# Editing a nanobody against orotidine 5'-phosphate decarboxylase

Our target is the orotidine 5'-phosphate decarboxylase / HUMPS family protein of Oenococcus oeni.

Here is its sequence, which may be just one domain: MKLQAAIDRRSLQETIELAKKLDPIIDIVEIGTSAIKDFGFAALKNLKSEFHHAEILFDIKTNDEGDYEFKSGYKAGADILTVMGAMDLSTLKKTYQVSQDFHRDMFIDLMAMK

And here is the starting nanobody, numbered sequentially along the chain: EVQLVESGGGLVQPGGSLRLSCAASGSTSGIETMAWYRQAPGKGRELVAGIILETVKAYADSVKGRFTISRDNAKNTLYLQMNSLRPEDTAVYYCAFTTELSLDEDDFDYWGQGTLVTVSS

All the structures and binding effects that follow are computed rather than measured.

## Round 1: A58W and L101Y

We begin with two edits to the binder, A58W in CDR2 and L101Y in CDR3. Their predicted effect is that binding gets much weaker. In the starting design, Ala58 rests against the target's Ala5, and Leu101 against the target's Ile25. With both aromatic rings added, the binder can no longer be placed reliably. Crowding is a reasonable guess, but we cannot say which edit is responsible. The starting design remains our template, the best design so far and the one we edit next.

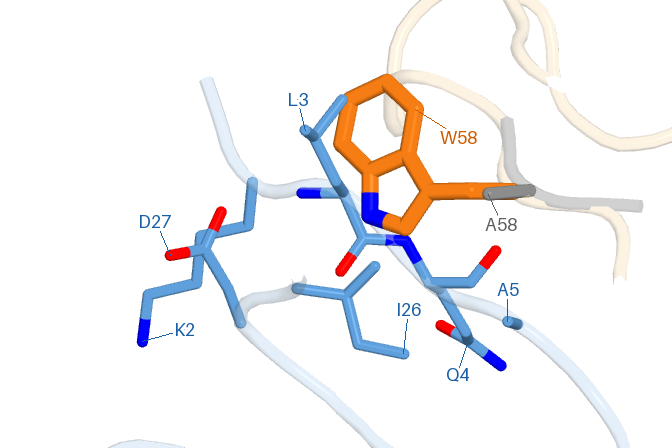
A58W, laid onto the template's pose, with the old side chain in gray, the new one in orange, and target residues including Leu3, Ala5 and Ile26 in blue. Here and below, any dashes link polar atoms that lie close in one sampled model; the text goes by what most predictions agree on, which may be fewer bonds.

## Round 2: A58K

Now take A58K by itself. For the binder in complex with the target, this is predicted to be a strongly affinity-reducing change. Alanine offers the target's Ala5 just a methyl group. Lysine brings a long chain and a charge that is costly to bury, and either could be the trouble, though the variant gives no dependable structure to inspect. We keep Ala58.

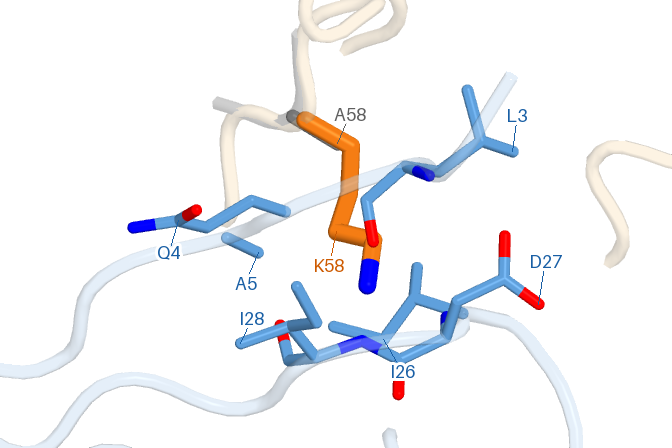
A58K, laid onto the template's pose, beside target residues including Ala5, Ile26 and Asp27.

## Round 3: Y59R

One step along CDR2, we have Y59R. In this model, it appears to leave the binder worse at binding the target. Tyr59 makes a backbone-to-backbone hydrogen bond with the target's Gln4. Arginine has the same backbone groups, yet the variant's placement is uncertain, so the contacts do not explain the loss. The template is unchanged.

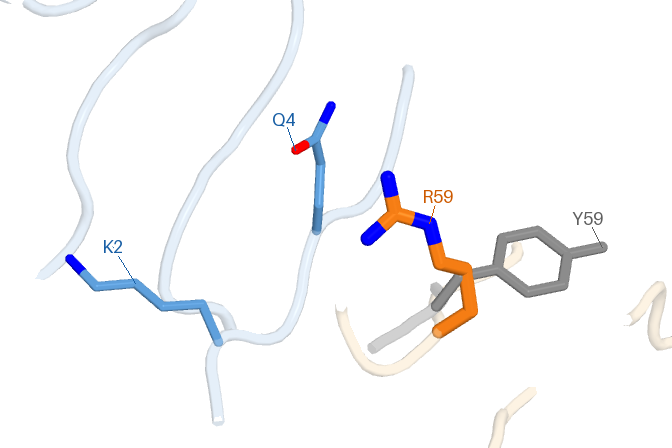
Y59R, with the target's Lys2 and Gln4.

## Round 4: L103E

Over in CDR3, it seems that L103E, when placed in the template, is inconsequential for predicted binding. Leu103 lies against the target's Leu3 and Ile25. Glutamate keeps the Leu3 contact and gives up Ile25, while the binder's Ile52 picks up the target's Ile26. Perhaps glutamate's carbon stem does enough of leucine's job while its charge stays in water. With no clear gain, we keep leucine.

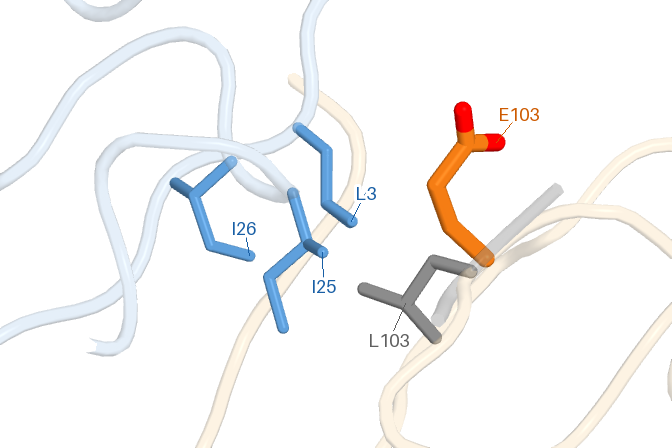
L103E, with the target's Leu3, Ile25 and Ile26.

## Round 5: Y59K

Back in CDR2, the expected effect of Y59K is that binding gets weaker. The complex is too uncertain to tell whether the backbone bond to the target's Gln4 survives. Lysine and arginine are both long, flexible and positive, so we might infer that such a side chain alone is a poor substitute for tyrosine in this template. The edit is dropped.

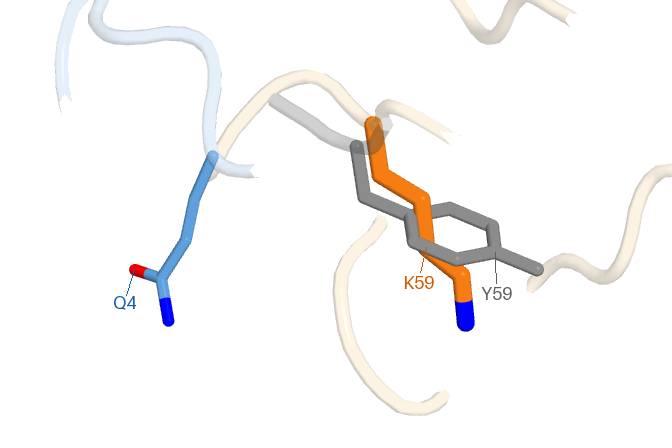
Y59K, with the target's Gln4.

## Round 6: K57N and S102W

This round pairs K57N in CDR2 with S102W in CDR3. Together they make a change that sharply reduces predicted affinity. In the template, Lys57 only brushes the target's Gln4, Ala5 and Ala6, and Ser102 just grazes its Ile25. The variant has no trustworthy pose, and those faint contacts do not explain so large a loss. Evidently, light contact is no guarantee that positions are free to change. Neither edit is kept.

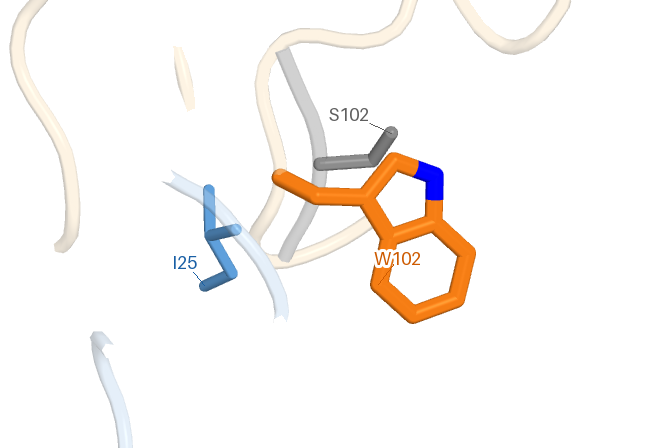
S102W, laid onto the template's pose, with the target's Ile25.

## Round 7: A58L

Next is A58L, which in this model appears to leave the binder far worse at binding the target. Alanine's contact with the target's Ala5 again gives way to an unresolved complex. Leucine is uncharged and hydrophobic, yet it falls far behind just as lysine does. What they share with tryptophan is bulk, which suggests there is very little room here. Ala58 stays.

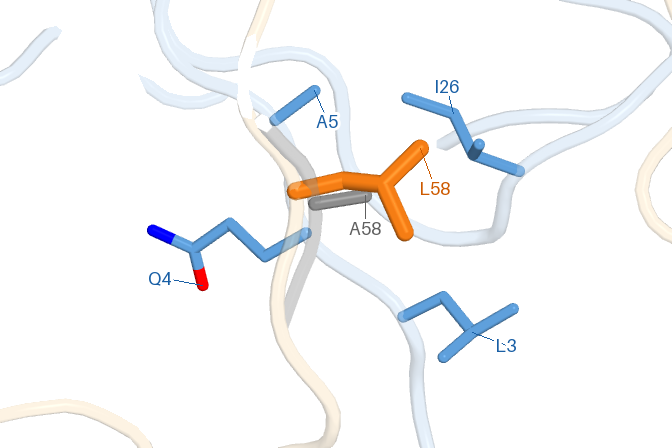
A58L, with the target's Leu3, Gln4, Ala5 and Ile26.

## Round 8: T55S

It seems that T55S, in the template's CDR2, makes little difference to predicted binding. Thr55 forms a hydrogen bond with Arg10, in a loop of the target, and serine forms one too. The edit keeps the hydroxyl and removes a methyl group, so that methyl probably contributes little. We carry on with the same template.

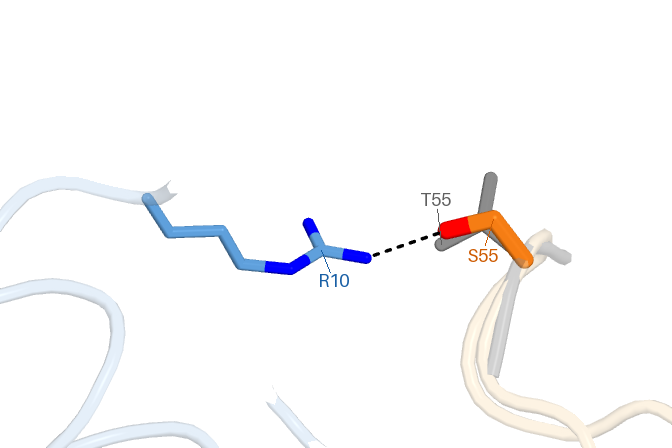
T55S, with the target's Arg10.

## Round 9: Y59N and L103Y

Here Y59N in CDR2 comes with L103Y in CDR3, and their predicted effect is that binding gets weaker. The template has Tyr59's backbone bonded to the target's Gln4, and Leu103 touching the target's Leu3 and Ile25. We cannot read the new contacts with any confidence. One position loses an aromatic ring as the other gains one, and this round cannot separate their effects. Both edits are set aside.

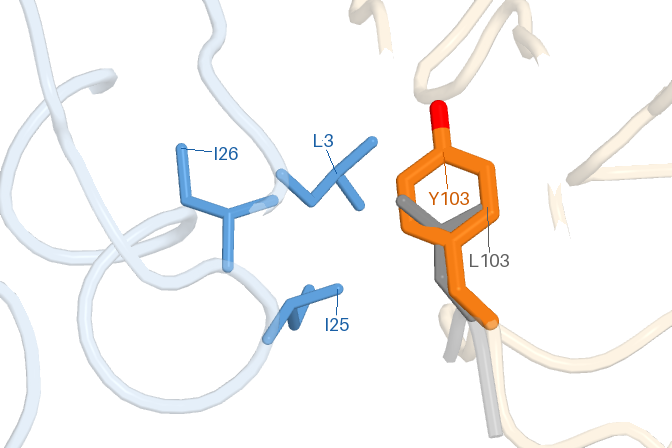
L103Y, with the target's Leu3, Ile25 and Ile26.

## Round 10: T55W

For the modelled complex, T55W is an affinity-reducing change. Tryptophan replaces the small residue that bonds to the target's Arg10 with a large double ring, and no reliable pose emerges. Since serine is tolerated, size is a plausible cause, although this edit also removes the hydroxyl. We do not keep it.

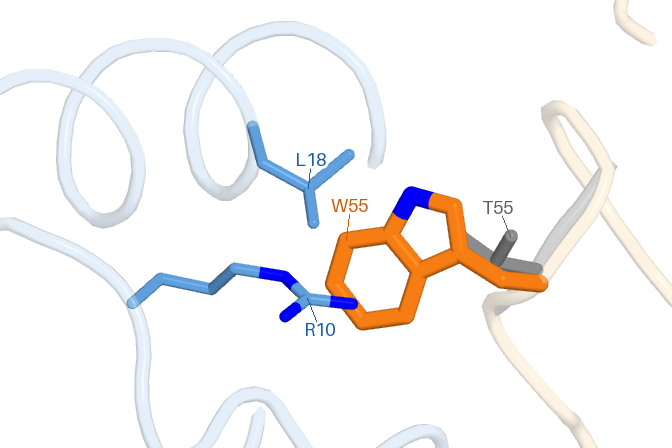
T55W, with the target's Arg10 and Leu18.

## Round 11: I52R and Y59W

Now we have two CDR2 edits, I52R and Y59W. In this model, they appear to leave the binder much worse at binding. In the template, Ile52 leans on the target's Ile25 and Tyr59 pairs with the target's Gln4 backbone, whereas the variant's arrangement is unclear. A charge against a hydrophobic helix residue could be costly, but so could the larger ring at 59. The template stands.

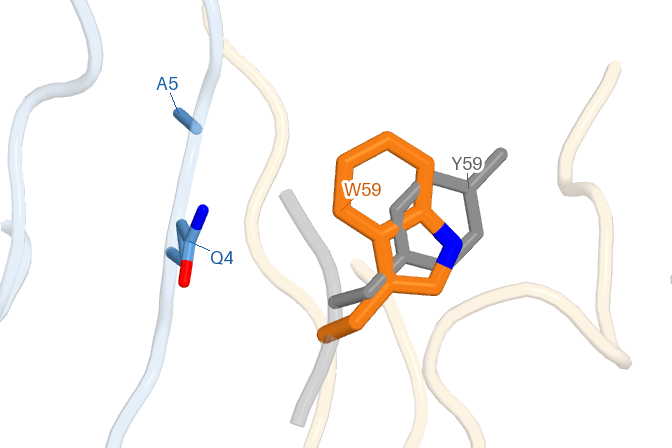
Y59W, laid onto the template's pose, with the target's Gln4 and Ala5.

## Round 12: L101F

Placed in the template's CDR3, L101F seems inconsequential for predicted binding. Leucine contacts the target's Ile25, and phenylalanine reaches both Ile25 and Lys21, a helical turn away. Meanwhile, the binder's Leu103 loses its own contact with Ile25. The ring may simply be trading one contact for another, and we leave it behind.

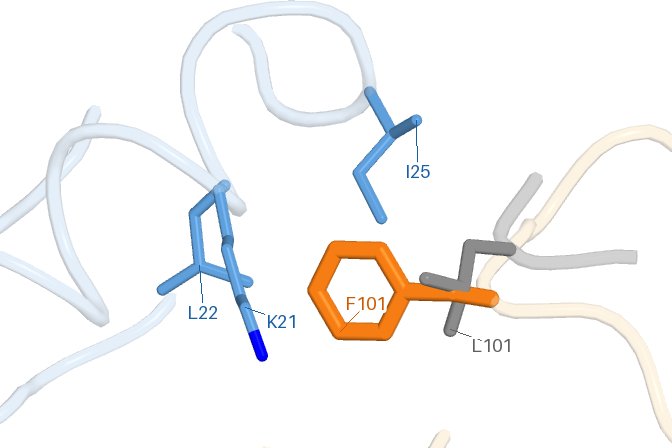
L101F, with the target's Lys21, Leu22 and Ile25.

## Round 13: L101V

At the same position, the expected effect of L101V is that binding gets stronger. Where leucine sits against the target's Ile25, the shorter valine hardly reaches it, so the contacts do not explain the gain. A compact, beta-branched residue may suit the shape of CDR3, but that is conjecture. The L101V variant becomes our template.

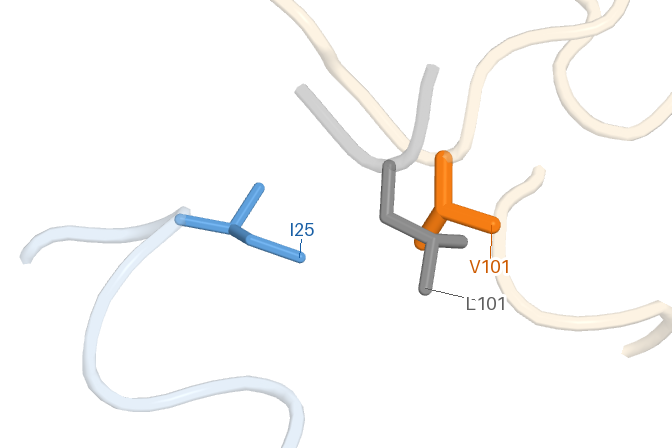
L101V, with the target's Ile25.

## Round 14: K57P and Y59R

This round combines K57P and Y59R in CDR2. For the binder in complex with the target, the pair is predicted to be affinity-enhancing. Lys57 only skims the target's strand, but Pro57 makes a backbone-to-backbone hydrogen bond with Ala6 on that strand. Arg59 keeps the backbone bond to the target's Gln4, adds another hydrogen bond to it, and lies against it. Elsewhere, the binder's Ile52 gains the target's Leu22, while Lys64 and Leu103 lose contact with the target's Gln4 and Ile25, respectively.

Remember that Y59R alone lowers predicted binding in round 3, before Val101 is present. Proline restricts the backbone and can still accept a hydrogen bond through its carbonyl, so it may hold this stretch in a shape that lets arginine be useful. We have no K57P variant on its own, though, so the credit belongs to the pair. Both edits enter the template.

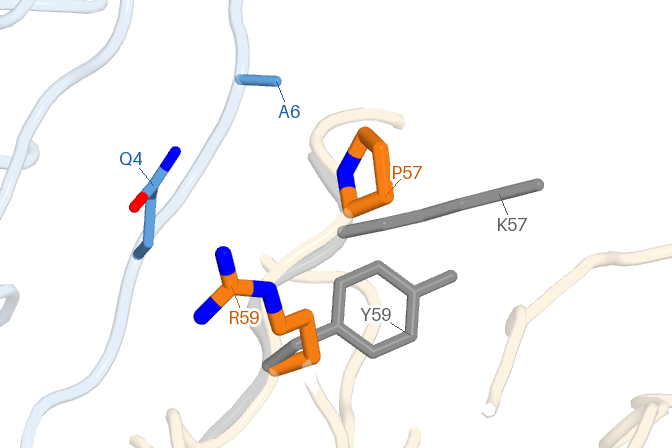
K57P and Y59R, with the target's Gln4 and Ala6.

## Round 15: I52V and P57R

Staying in CDR2, we take I52V with P57R. In this model, they appear to leave the binder far worse at binding the target. Valine shortens a side chain that touches the target's Leu22 and Ile25, and arginine replaces the proline bonded to the target's Ala6. The variant cannot be positioned with confidence. Thinner hydrophobic contact, a looser backbone, or both could be responsible. We keep Ile52 and Pro57.

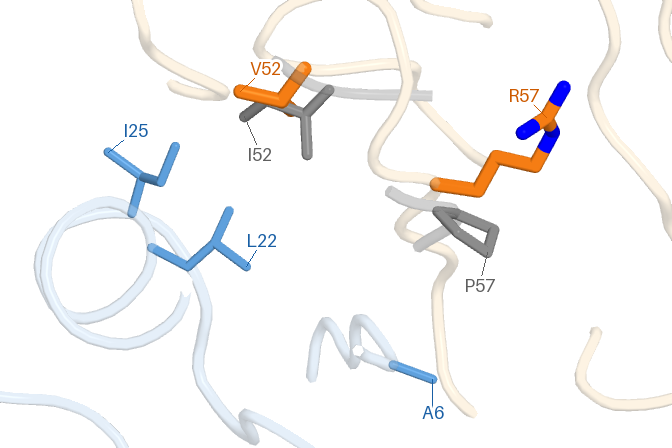
I52V and P57R, with the target's Ala6, Leu22 and Ile25.

## Round 16: T55G

It seems that T55G, when placed in the template, is favorable to predicted binding. Threonine's hydrogen bond to the target's Arg10 disappears, and glycine makes only glancing contact there. But the binder's neighboring Glu54 now makes a backbone hydrogen bond to Arg10, while Ile52 loses the target's Leu22.

Glycine can adopt backbone angles that other residues find difficult, and may let the loop turn toward Arg10. That reading fits serine being neutral and tryptophan unfavorable, and it suggests the hydroxyl is dispensable. Gly55 joins the template.

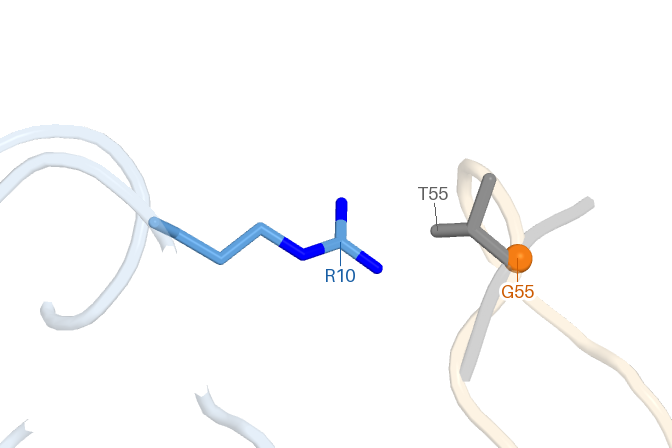
T55G, with the target's Arg10.

## Round 17: T33I

In CDR1, the predicted effect of T33I is that binding gets neither stronger nor weaker. Neither threonine nor isoleucine makes lasting contact with the target. There are shifts elsewhere: the binder's Glu46 meets the target's Met1, Glu54 meets the target's Leu18, and Ile52 trades the target's Ile25 for Leu22. These bring no clear advantage, so Thr33 stays.

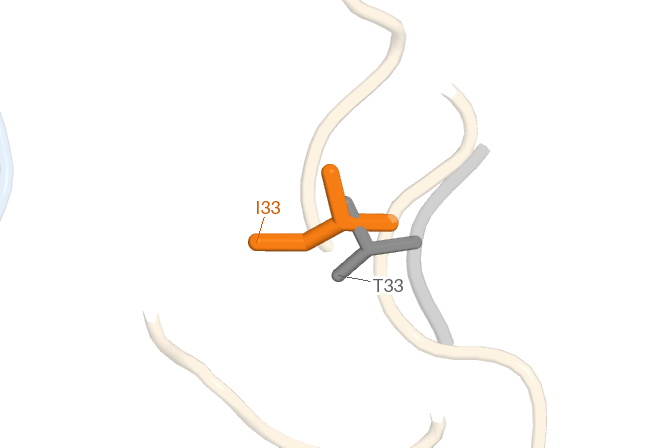
T33I, with no target residue close enough to be drawn.

## The design with T55G, K57P, Y59R and L101V

The best design overall carries T55G, K57P, Y59R and L101V. It is predicted to bind far better than the starting nanobody, with moderate confidence in the modelled interface.

Here is its sequence: EVQLVESGGGLVQPGGSLRLSCAASGSTSGIETMAWYRQAPGKGRELVAGIILEGVPARADSVKGRFTISRDNAKNTLYLQMNSLRPEDTAVYYCAFTTEVSLDEDDFDYWGQGTLVTVSS

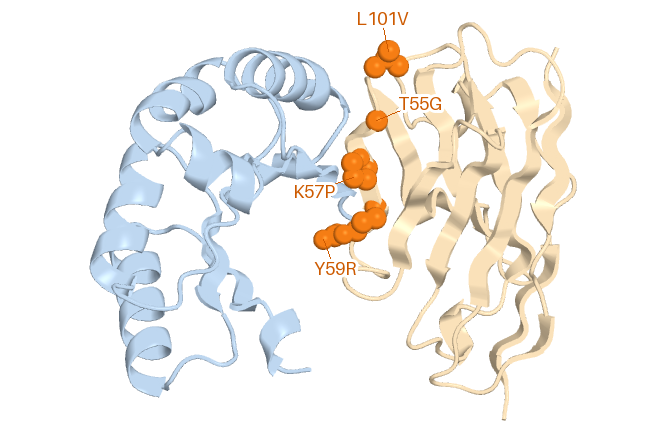
The whole final complex, with the target in pale blue, the binder in pale orange, and the side chains that differ from the start as orange spheres.

So what does this target want? The predictions favor a binder whose CDR2 and adjoining framework run along the target's N-terminal stretch, backbone to backbone. The binder's Pro57, Arg59 and Asp61 bond to the target's Ala6, Gln4 and Lys2, respectively. Proline at 57 and arginine at 59 are favored together, with a small alanine between them facing the target's Ala5. At 55, the preference is glycine, with Glu54 making the backbone bond to the target's Arg10. Glu54 also sits near the target's like-charged Glu14, a possible repulsion that no round tests.

Around this pairing, the modelled interface uses nonpolar side chains. The binder's Ile52, Leu53 and Val56 cover the target's helix at Leu18, Lys21, Leu22 and Ile25, while framework residues Leu47 and Ala60 meet the target's Leu3 and Met1. None of those binder positions is edited alone, so their roles rest on the contacts. CDR3 seems to supply less direct contact, with valine preferred at 101 and glutamate tolerated at 103.

The predictions argue most clearly against bulk at 58. They also disfavor tryptophan at 55, a lone swap to lysine or arginine at 59 in the starting design, and giving up Ile52 and Pro57 together.